Nanobody design against a Ser-Thr-rich GPI-anchored family protein

The target was a Ser-Thr-rich glycosyl-phosphatidyl-inositol-anchored membrane family-domain-containing protein from Agaricales, possibly a single domain of it.

Target sequence: MKFFATLLASSFTVATVAAQFGSALVINTPARLVEGQSALLTWSGGVAPYELSVQAGNAPGKTLEDLGKQDGTSFTWQVDIAAGTSVEFEVVDSAGSVAQSAAVTIQ

Starting nanobody, numbered sequentially along the chain: QVQLVESGGGSVQPGGSLRLSCVVSGYLFSFYYVGWFRQVPGKGLEWVSGIRVGSGKTYYADSVKGRFTISQDNAKNTVYLQMNSLKPEDTAMYYCAAHSRSSRFSGPPDYWGKGTQVTVSS

Computed backbone of the complex, before any changes:
């Protein structure tokens, strides 16, 4: 790579870029979601504040709910999406890191 | 084999506008998220904006909200950054970066372009 920007993309610059993102952003997959009950969503790492959303697990790019700005690392979600729906959770931090959970079918 | 190619940089006066393009040489929907980052030489990398591919849900750093707009054109496998009301502090090398469709875990973007220079000065 012949350009300054290329150094930022190399294996060495990956460590430098990781320092700009803070610790790795990870959102946990809930073990079970039941329509009409609460579920505790949790994540770790990254740089607060965060943006949290519910995504369709079987349809690329479809946002089902915008859960908004989060200052902390947890959110109690009222499961108001119908049983049988596949969902996944996405968090974006203030440094631009993105994490998503595995898909879970609401019971 | 996937490449991200930025273009549209250049020199403008304060208050001017530029549109950056990020062309994905493969298939844009191989990624779930594309973002723009910028760096002033000798300074840290700063996240600017991102878009979830498909839905079009957009994210912005506070420093650019209301001035910059990220968008996608699926037919052209391209993500755009429309930059309005440019300020001298927006001067930087701008990089397009992407996360492949992958697991629940995400760190820094997996793929990076080589950058396009934006210079805002009178």
């Amino acid at each position: 790579m012949k350009f300054f920007a290329t150094l930022l993309a190399s294996s060495f610059t990956v460590a430098t870029v990781a320092a700009q993102f803070g610790s790795a952003l990870v959102i946990n997959t809930p073990a079970r979601l039941v329509e009409g009950q609460s579920a505790l969503l949790t994540w770790s790492g990254g740089v607060a504040p965060y943006e949290l959303s519910v995504q369709a697990g079987n349809a690329p790019g479809k946002t089902l709910e915008d859960l908004g700005k989060q200052d902390g690392t947890s959110f109690t979600w009222q499961v108001d999406i119908a049983a049988g729906t596949s969902v996944e959770f996405e968090v974006v931090d203030s440094a631009g890191s993105v994490a998503q959970s595995a898909a879970v079918t609401i019971q | 084999q996937v490449q991200l190619v930025e273009s549209g940089g250049g020199s403008v006066q304060p208050g001017g506008s530029l549109r950056l393009s990020c062309v994905v040489s493969g298939y844009l929907f191989s990624f779930y998220y594309v973002g723009w980052f910028r760096q002033v030489p000798g300074k840290g990398l700063e996240w600017v904006s991102g878009i979830r591919v498909g839905s079009g849900k957009t994210y912005y750093a506070d420093s650019v909200k209301g001035r910059f707009t990220i968008s996608q054109d699926n037919a052209k496998n391209t993500v755009y950054l429309q930059m309005n009301s440019l300020k001298p502090e927006d001067t930087a090398m701008y990089y397009c970066a992407a996360h492949s469709r992958s697991s629940r875990f995400s760190g820094p973007p997996d793929y990076w372009g080589k950058g396009t220079q934006v210079t805002v000065s009178s």

All structures and binding effects described here were computed, not measured.

Step 1. Lys57Tyr/Ser106Tyr replaced a CDR2 lysine that formed a salt bridge with target Asp66, and a CDR3 serine that lay against target Val98 and Ala99 and hydrogen-bonded to the Val98 backbone. The pair was predicted to be deleterious, and the starting design remained the parent. The variant could not be placed reliably on the target. Loss of the charge or crowding at the serine's site could each have been responsible.

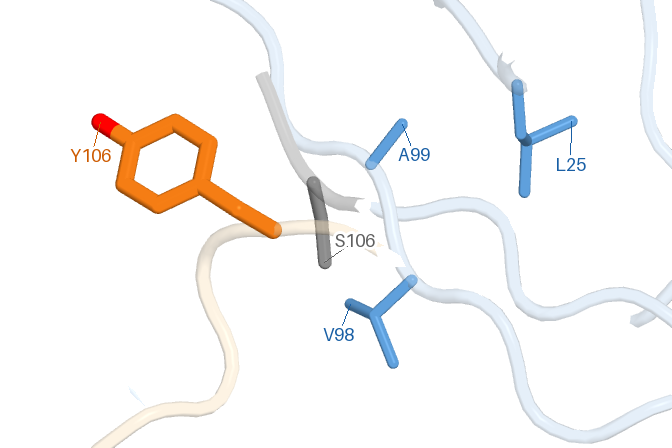
Ser106Tyr near target Leu25, Val98 and Ala99, with the old side chain in gray, the new one in orange and target residues in blue. Each close-up shows one of several predicted models, with close polar atoms joined by dashes; the description keeps to bonds found in a majority of the models.

Step 2. Gly54Arg added a long, charged side chain in CDR2, where the glycine only grazed target Gly61. The predicted effect was positive, and this variant became the parent. Arg54 made no lasting contact, but the pose shifted. Binder Tyr33 gained a hydrogen bond to the backbone of target Gly96, and binder Lys57 reached target Gly61 and Thr63. Binder Tyr32 lost its packing, and Arg52 its bond to target Gln55. The benefit was probably indirect, perhaps through the shape of the loop.

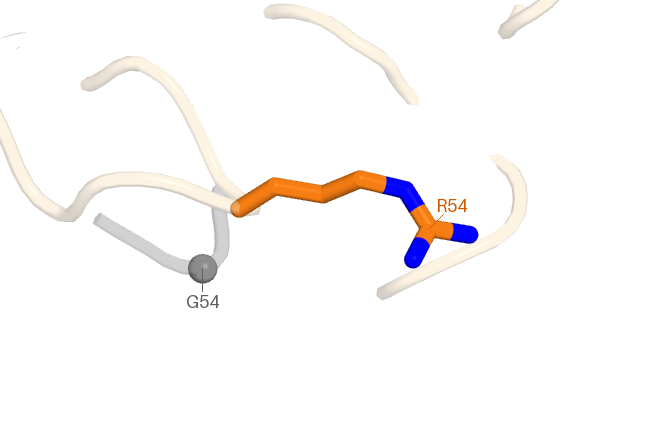
Gly54Arg, with the old binder overlaid on the new pose and no target residue near enough to draw.

Step 3. Phe105Tyr/Gly107Tyr altered two CDR3 residues lying along a target strand. Phe105 rested on target Val98 and shared a backbone hydrogen bond with it, while the Gly107 backbone bonded to target Ser97. The combination was predicted to be strongly deleterious and was dropped. No dependable pose emerged, possibly because the added bulk kept the loop from approaching the strand.

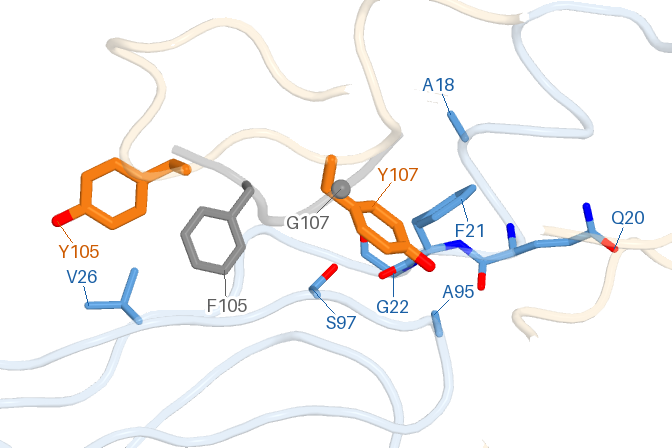
Phe105Tyr/Gly107Tyr overlaid on the parent's pose, among target residues including Phe21, Val26, Ala95 and Ser97.

Step 4. Phe105Tyr/Gly107Phe changed the same partners of target Val98 and Ser97, this time with no hydroxyl on the ring at 107. The predicted effect was strongly negative, so the parent stayed. Again the pose was unresolved. A hydroxyl at 107 therefore could not be the whole problem, although the ring there and the shared Tyr105 both remained suspects.

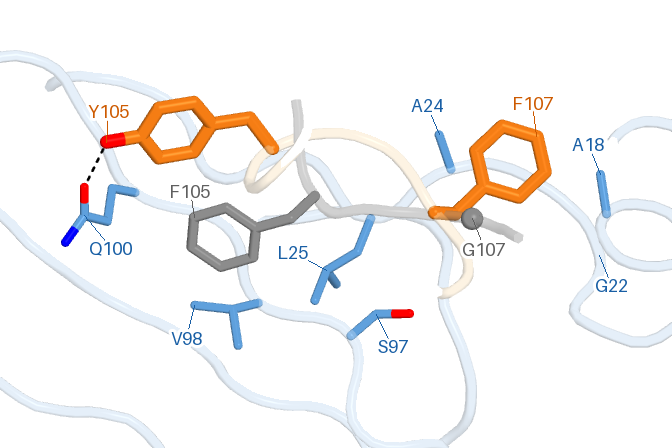
Phe105Tyr/Gly107Phe near target Ala24, Leu25, Ser97, Val98 and Gln100.

Step 5. Tyr59Asp/Phe105His replaced the CDR3 phenylalanine on target Val98 and a CDR2 tyrosine that hydrogen-bonded to target Glu90 and covered Glu90, Val92 and Val98. Together they were predicted to be deleterious and were not kept. In a shifted pose, Asp59 merely brushed target Glu51 and Val92, and the His105 backbone paired with target Gln100. A short acid was probably a poor match for two valines flanked by glutamates, though its effect was not isolated.

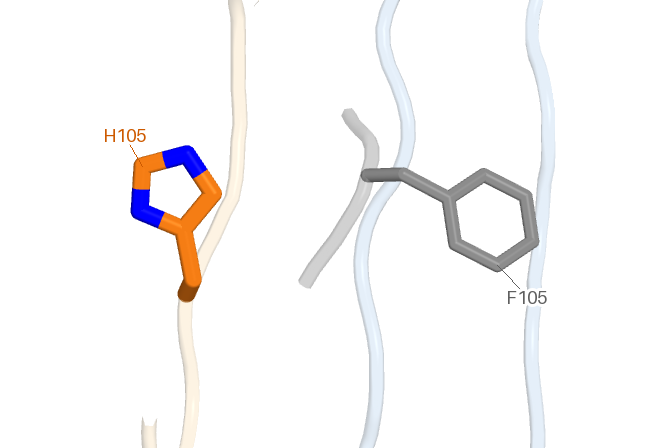
Phe105His, with the old binder overlaid on the new pose and no target residue within drawing range.

Step 6. Tyr59His put a smaller, more polar ring in place of the tyrosine spanning target Glu90, Val92 and Val98. This substitution was predicted to be deleterious, leaving the parent unchanged. His59 retained only the packing on Val92, and the pose moved, with binder Tyr32 now bonding to Glu90. Tyrosine seemed to suit position 59 because it could cover both valines and still reach the carboxylate with its hydroxyl.

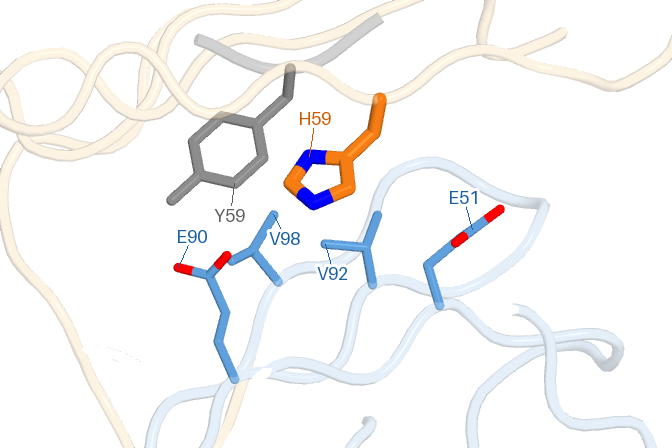
Tyr59His beside target Glu51, Glu90, Val92 and Val98.

Step 7. Tyr33Asn/Phe105Leu removed two aromatic rings from target Val98, including the CDR1 tyrosine that also bonded to the backbone of target Gly96. The predicted effect was negative, and the variant was set aside. Asn33 had no consistent partner and Leu105 scarcely reached Val98. Uncovering this hydrophobic side chain from two directions was a plausible cost.

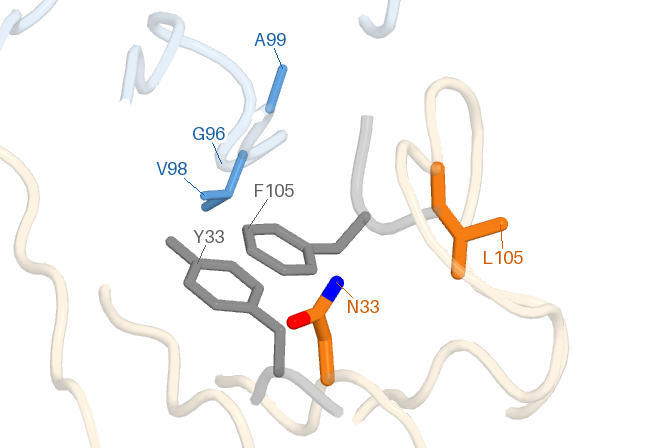
Tyr33Asn/Phe105Leu near target Gly96, Val98 and Ala99.

Step 8. Tyr32Phe/Gly107Thr took the hydroxyl from a CDR1 tyrosine in marginal contact with target Gln100 and added a branched side chain to the glycine bonded to target Ser97. These substitutions were predicted to be deleterious and were discarded. The pose shifted and Phe32 settled on target Val98 and Gln100, but Thr107 lost the Ser97 bond. Binder Tyr33 and Lys57 also lost their bonds to target Gly96 and Thr63. The new packing apparently did not make up for these losses.

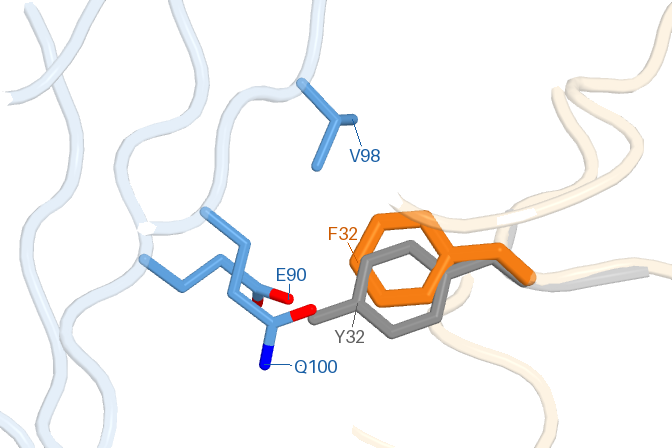
Tyr32Phe, with the old binder overlaid on the new pose, near target Glu90, Val98 and Gln100.

Step 9. Lys57Arg/Phe105Ile changed the CDR2 lysine, which lay against target Gln55, Gly61 and Glu90 and bonded to Thr63, along with the phenylalanine on target Val98. The pair was predicted to be beneficial and was carried into the new parent. Arg57 kept the Gln55, Gly61 and Thr63 contacts and formed a salt bridge with Glu90. Ile105 preserved both the packing and the backbone bond to Val98, so a ring was not required there. The broad guanidinium group, able to engage several partners at once, offered a likely explanation, but neither substitution was tested alone.

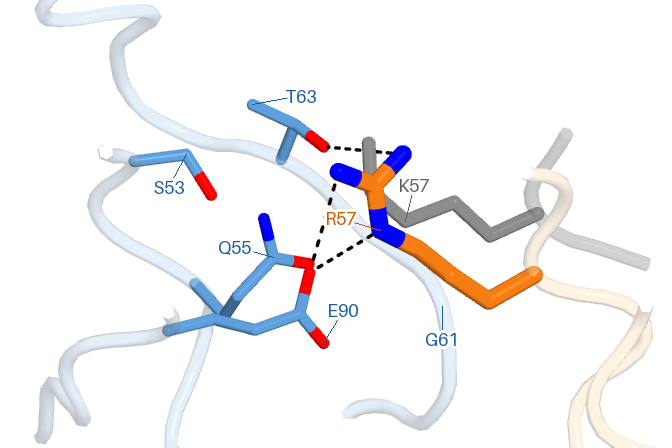
Lys57Arg among target Ser53, Gln55, Gly61, Thr63 and Glu90.

Step 10. Ser103Gly/Ser106Gly removed two CDR3 side chains. Ser103 had no regular target contact, while Ser106 hydrogen-bonded to the backbone of target Leu25. A large negative effect was predicted, and the parent was retained. In the altered pose, Gly103 and Gly106 made backbone bonds with target Gln100 and Leu25, respectively, but binder Ile105 left Val98. Two added glycines may have made the loop too flexible, a cost that the contacts alone would not reveal.

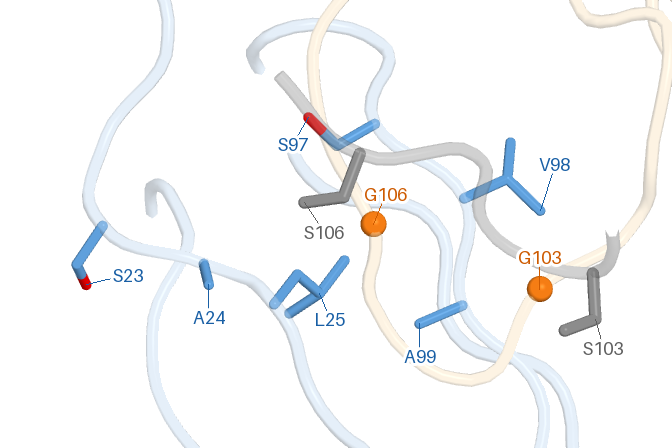
Ser103Gly/Ser106Gly near target Ser23, Ala24, Leu25, Ser97, Val98 and Ala99.

Step 11. Tyr33Arg/Ser106Gly replaced the CDR1 tyrosine bonded to the backbone of target Gly96 and the serine bonded to that of target Leu25. The predicted effect was positive, and both substitutions entered the parent. The pose shifted, with Arg33 lying on target Val98 and Gly106 pairing backbone to backbone with Leu25. Binder Ile105 moved from Val98 to target Val26, and binder Arg104 gained packing and a backbone bond at target Gln100. Since Gly106 also appeared in step 10, its value probably depended on context, such as keeping Ser103 or having Arg33 cover the vacated valine.

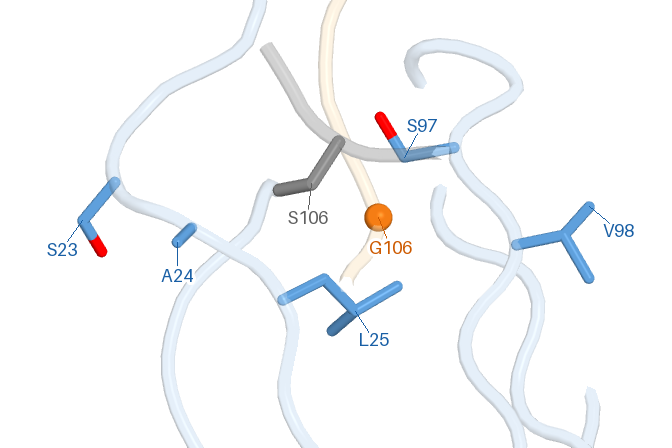
Ser106Gly near target Ser23, Ala24, Leu25, Ser97 and Val98.

Step 12. Gly107Leu enlarged a CDR3 residue that by now only skimmed target Phe21 and Ser97. It was predicted to be neutral and was not adopted. Leu107 made only glancing contact with target Ala24 and Ser97. This parent lacked the Ser97 backbone bond present in steps 3, 4 and 8, which may explain why a side chain was now tolerated.

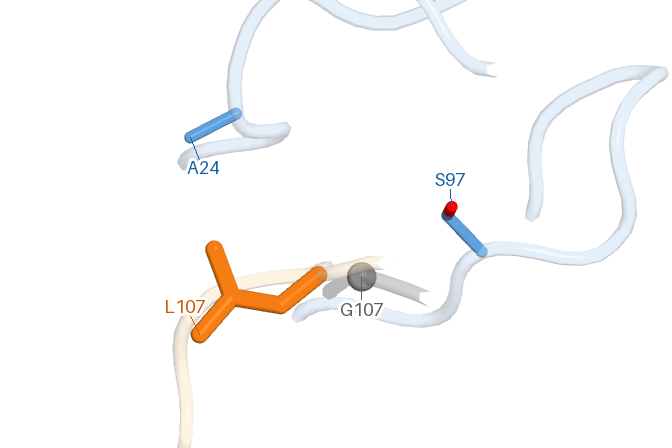
Gly107Leu beside target Ala24 and Ser97.

Step 13. Phe29Ser/Tyr111Lys made polar replacements for two aromatic residues, in CDR1 and CDR3, neither of which had a stable target contact. The variant was predicted to be strongly deleterious and went no further. The new residues did not engage the target either, yet the pose moved and binder Arg57 exchanged its salt bridge with target Glu90 for one with Asp66. One or both rings may have supported the binding loops from within the nanobody.

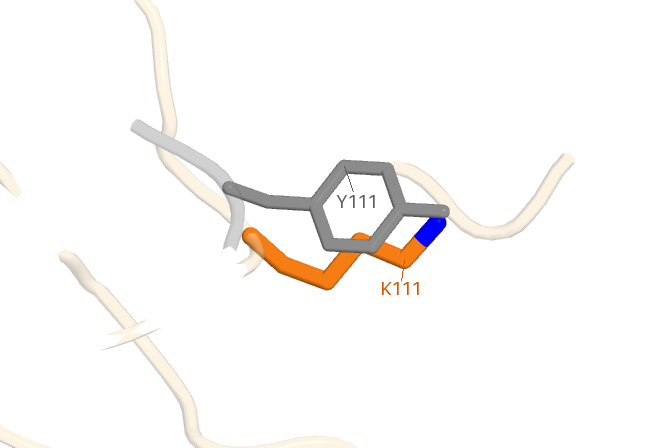
Tyr111Lys, with no target residue close enough to be shown.

Step 14. Tyr32Ala/Tyr111Lys removed the CDR1 ring at the edge of target Gln100 and the non-contacting CDR3 tyrosine. The predicted effect was strongly negative, and the parent stood. Neither replacement held a target contact. Binder Arg33 lost its packing on target Val98, while binder Arg52 and Gly107 gained bonds to target Gln100 and Ser97. These modest changes did not readily explain the size of the effect.

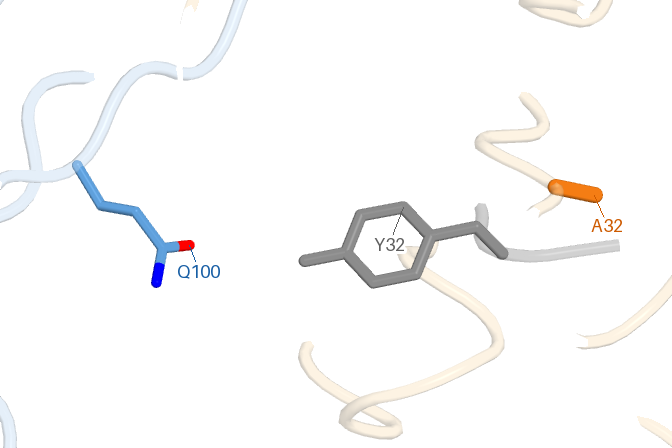
Tyr32Ala near target Gln100.

Step 15. Tyr32Leu/Arg104Tyr replaced the same CDR1 tyrosine beside target Gln100, plus the CDR3 arginine that packed against target Gln100 and Ala102 and paired with the Gln100 backbone. Predicted to be strongly deleterious, this pair was also dropped. The pose changed, leaving Leu32 without a steady partner, Tyr104 just touching target Asp66, and binder Arg33 off Val98. Losing the CDR3 hold on the strand probably mattered, but the change at 32 could have contributed as well.

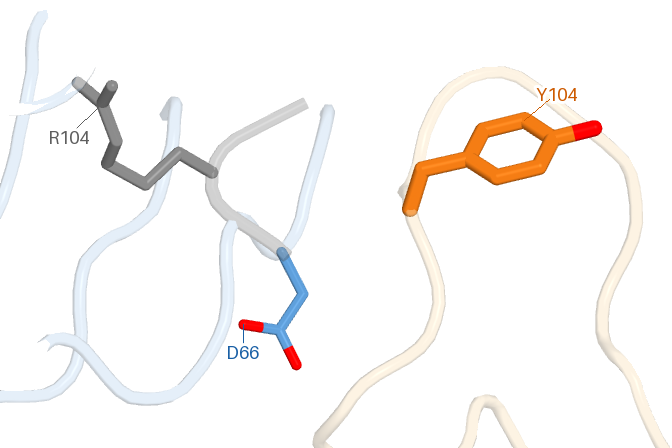
Arg104Tyr, with the old binder overlaid on the new pose, near target Asp66.

Step 16. Arg33Thr shortened the CDR1 side chain lying on target Val98. The predicted effect was large and negative, so Arg33 was kept. Thr33 made no sustained contact, and binder Arg104 lost its backbone bond to target Gln100. Together with Asn33 in step 7, this suggested that the position needed reach, which tyrosine and arginine both provided.

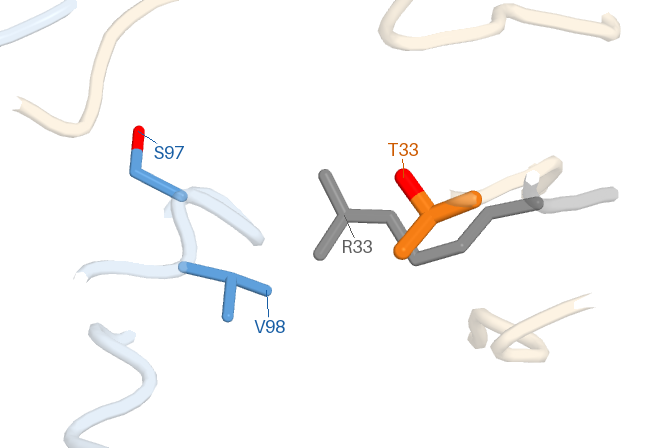
Arg33Thr beside target Ser97 and Val98.

Step 17. Tyr32Ala, on its own, removed the ring that lightly touched target Gln100. It was predicted to be strongly deleterious, and the parent was unchanged. No reliable pose was found. This substitution could thus have accounted for step 14 without Tyr111Lys. Given its slight target contact, Tyr32 may have served mainly to position Arg33 or the neighboring loops.

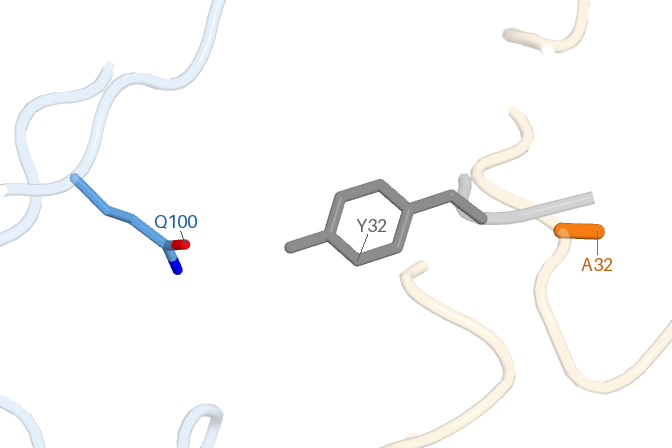
Tyr32Ala overlaid on the parent's pose, near target Gln100.

The best design came from step 11 and carried Tyr33Arg/Gly54Arg/Lys57Arg/Phe105Ile/Ser106Gly. It was predicted to be a large improvement on the start, with a confidently modelled interface.

Final nanobody: QVQLVESGGGSVQPGGSLRLSCVVSGYLFSFYRVGWFRQVPGKGLEWVSGIRVRSGRTYYADSVKGRFTISQDNAKNTVYLQMNSLKPEDTAMYYCAAHSRSSRIGGPPDYWGKGTQVTVSS

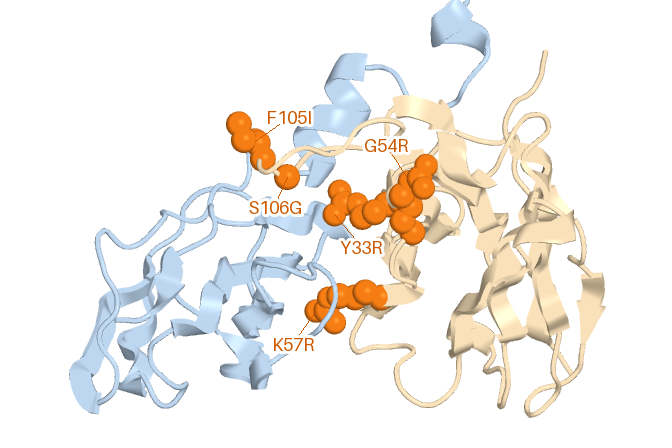
The final complex, with the target in pale blue, the binder in pale orange and side chains that differ from the start as orange spheres.

The predictions favored a binder that met target Glu90 with positive charge and covered the adjacent valines. Binder Arg52 and Arg57 supplied the salt bridges, Tyr59 bonded to Glu90 while lying across Val92 and Val98, and the long Arg33 side chain also covered Val98. Arg54 was favored despite having no steady contact.

In CDR3, the favored arrangement used backbone bonds from Arg104 to target Gln100 and from Gly106 to target Leu25, with hydrophobic Ile105 on target Ala24 and Val26. Nonpolar binder residues Phe37, Pro108, Pro109 and Trp112 gathered around target Phe21, Trp47 covered target Val92, Ala95 and Gly96, and Leu45 and Tyr95 met target Phe12. None of these seven supporting positions was varied.

The predictions argued against short side chains at binder position 33, smaller polar ones at 59, and removal of the ring at 32. Less certainly, because the substitutions came in pairs, they disfavored aromatics at 106 and 107, glycines at both 103 and 106, replacing Arg104, and stripping Phe29 and Tyr111 together. Having little contact with the target did not make a residue safe to change.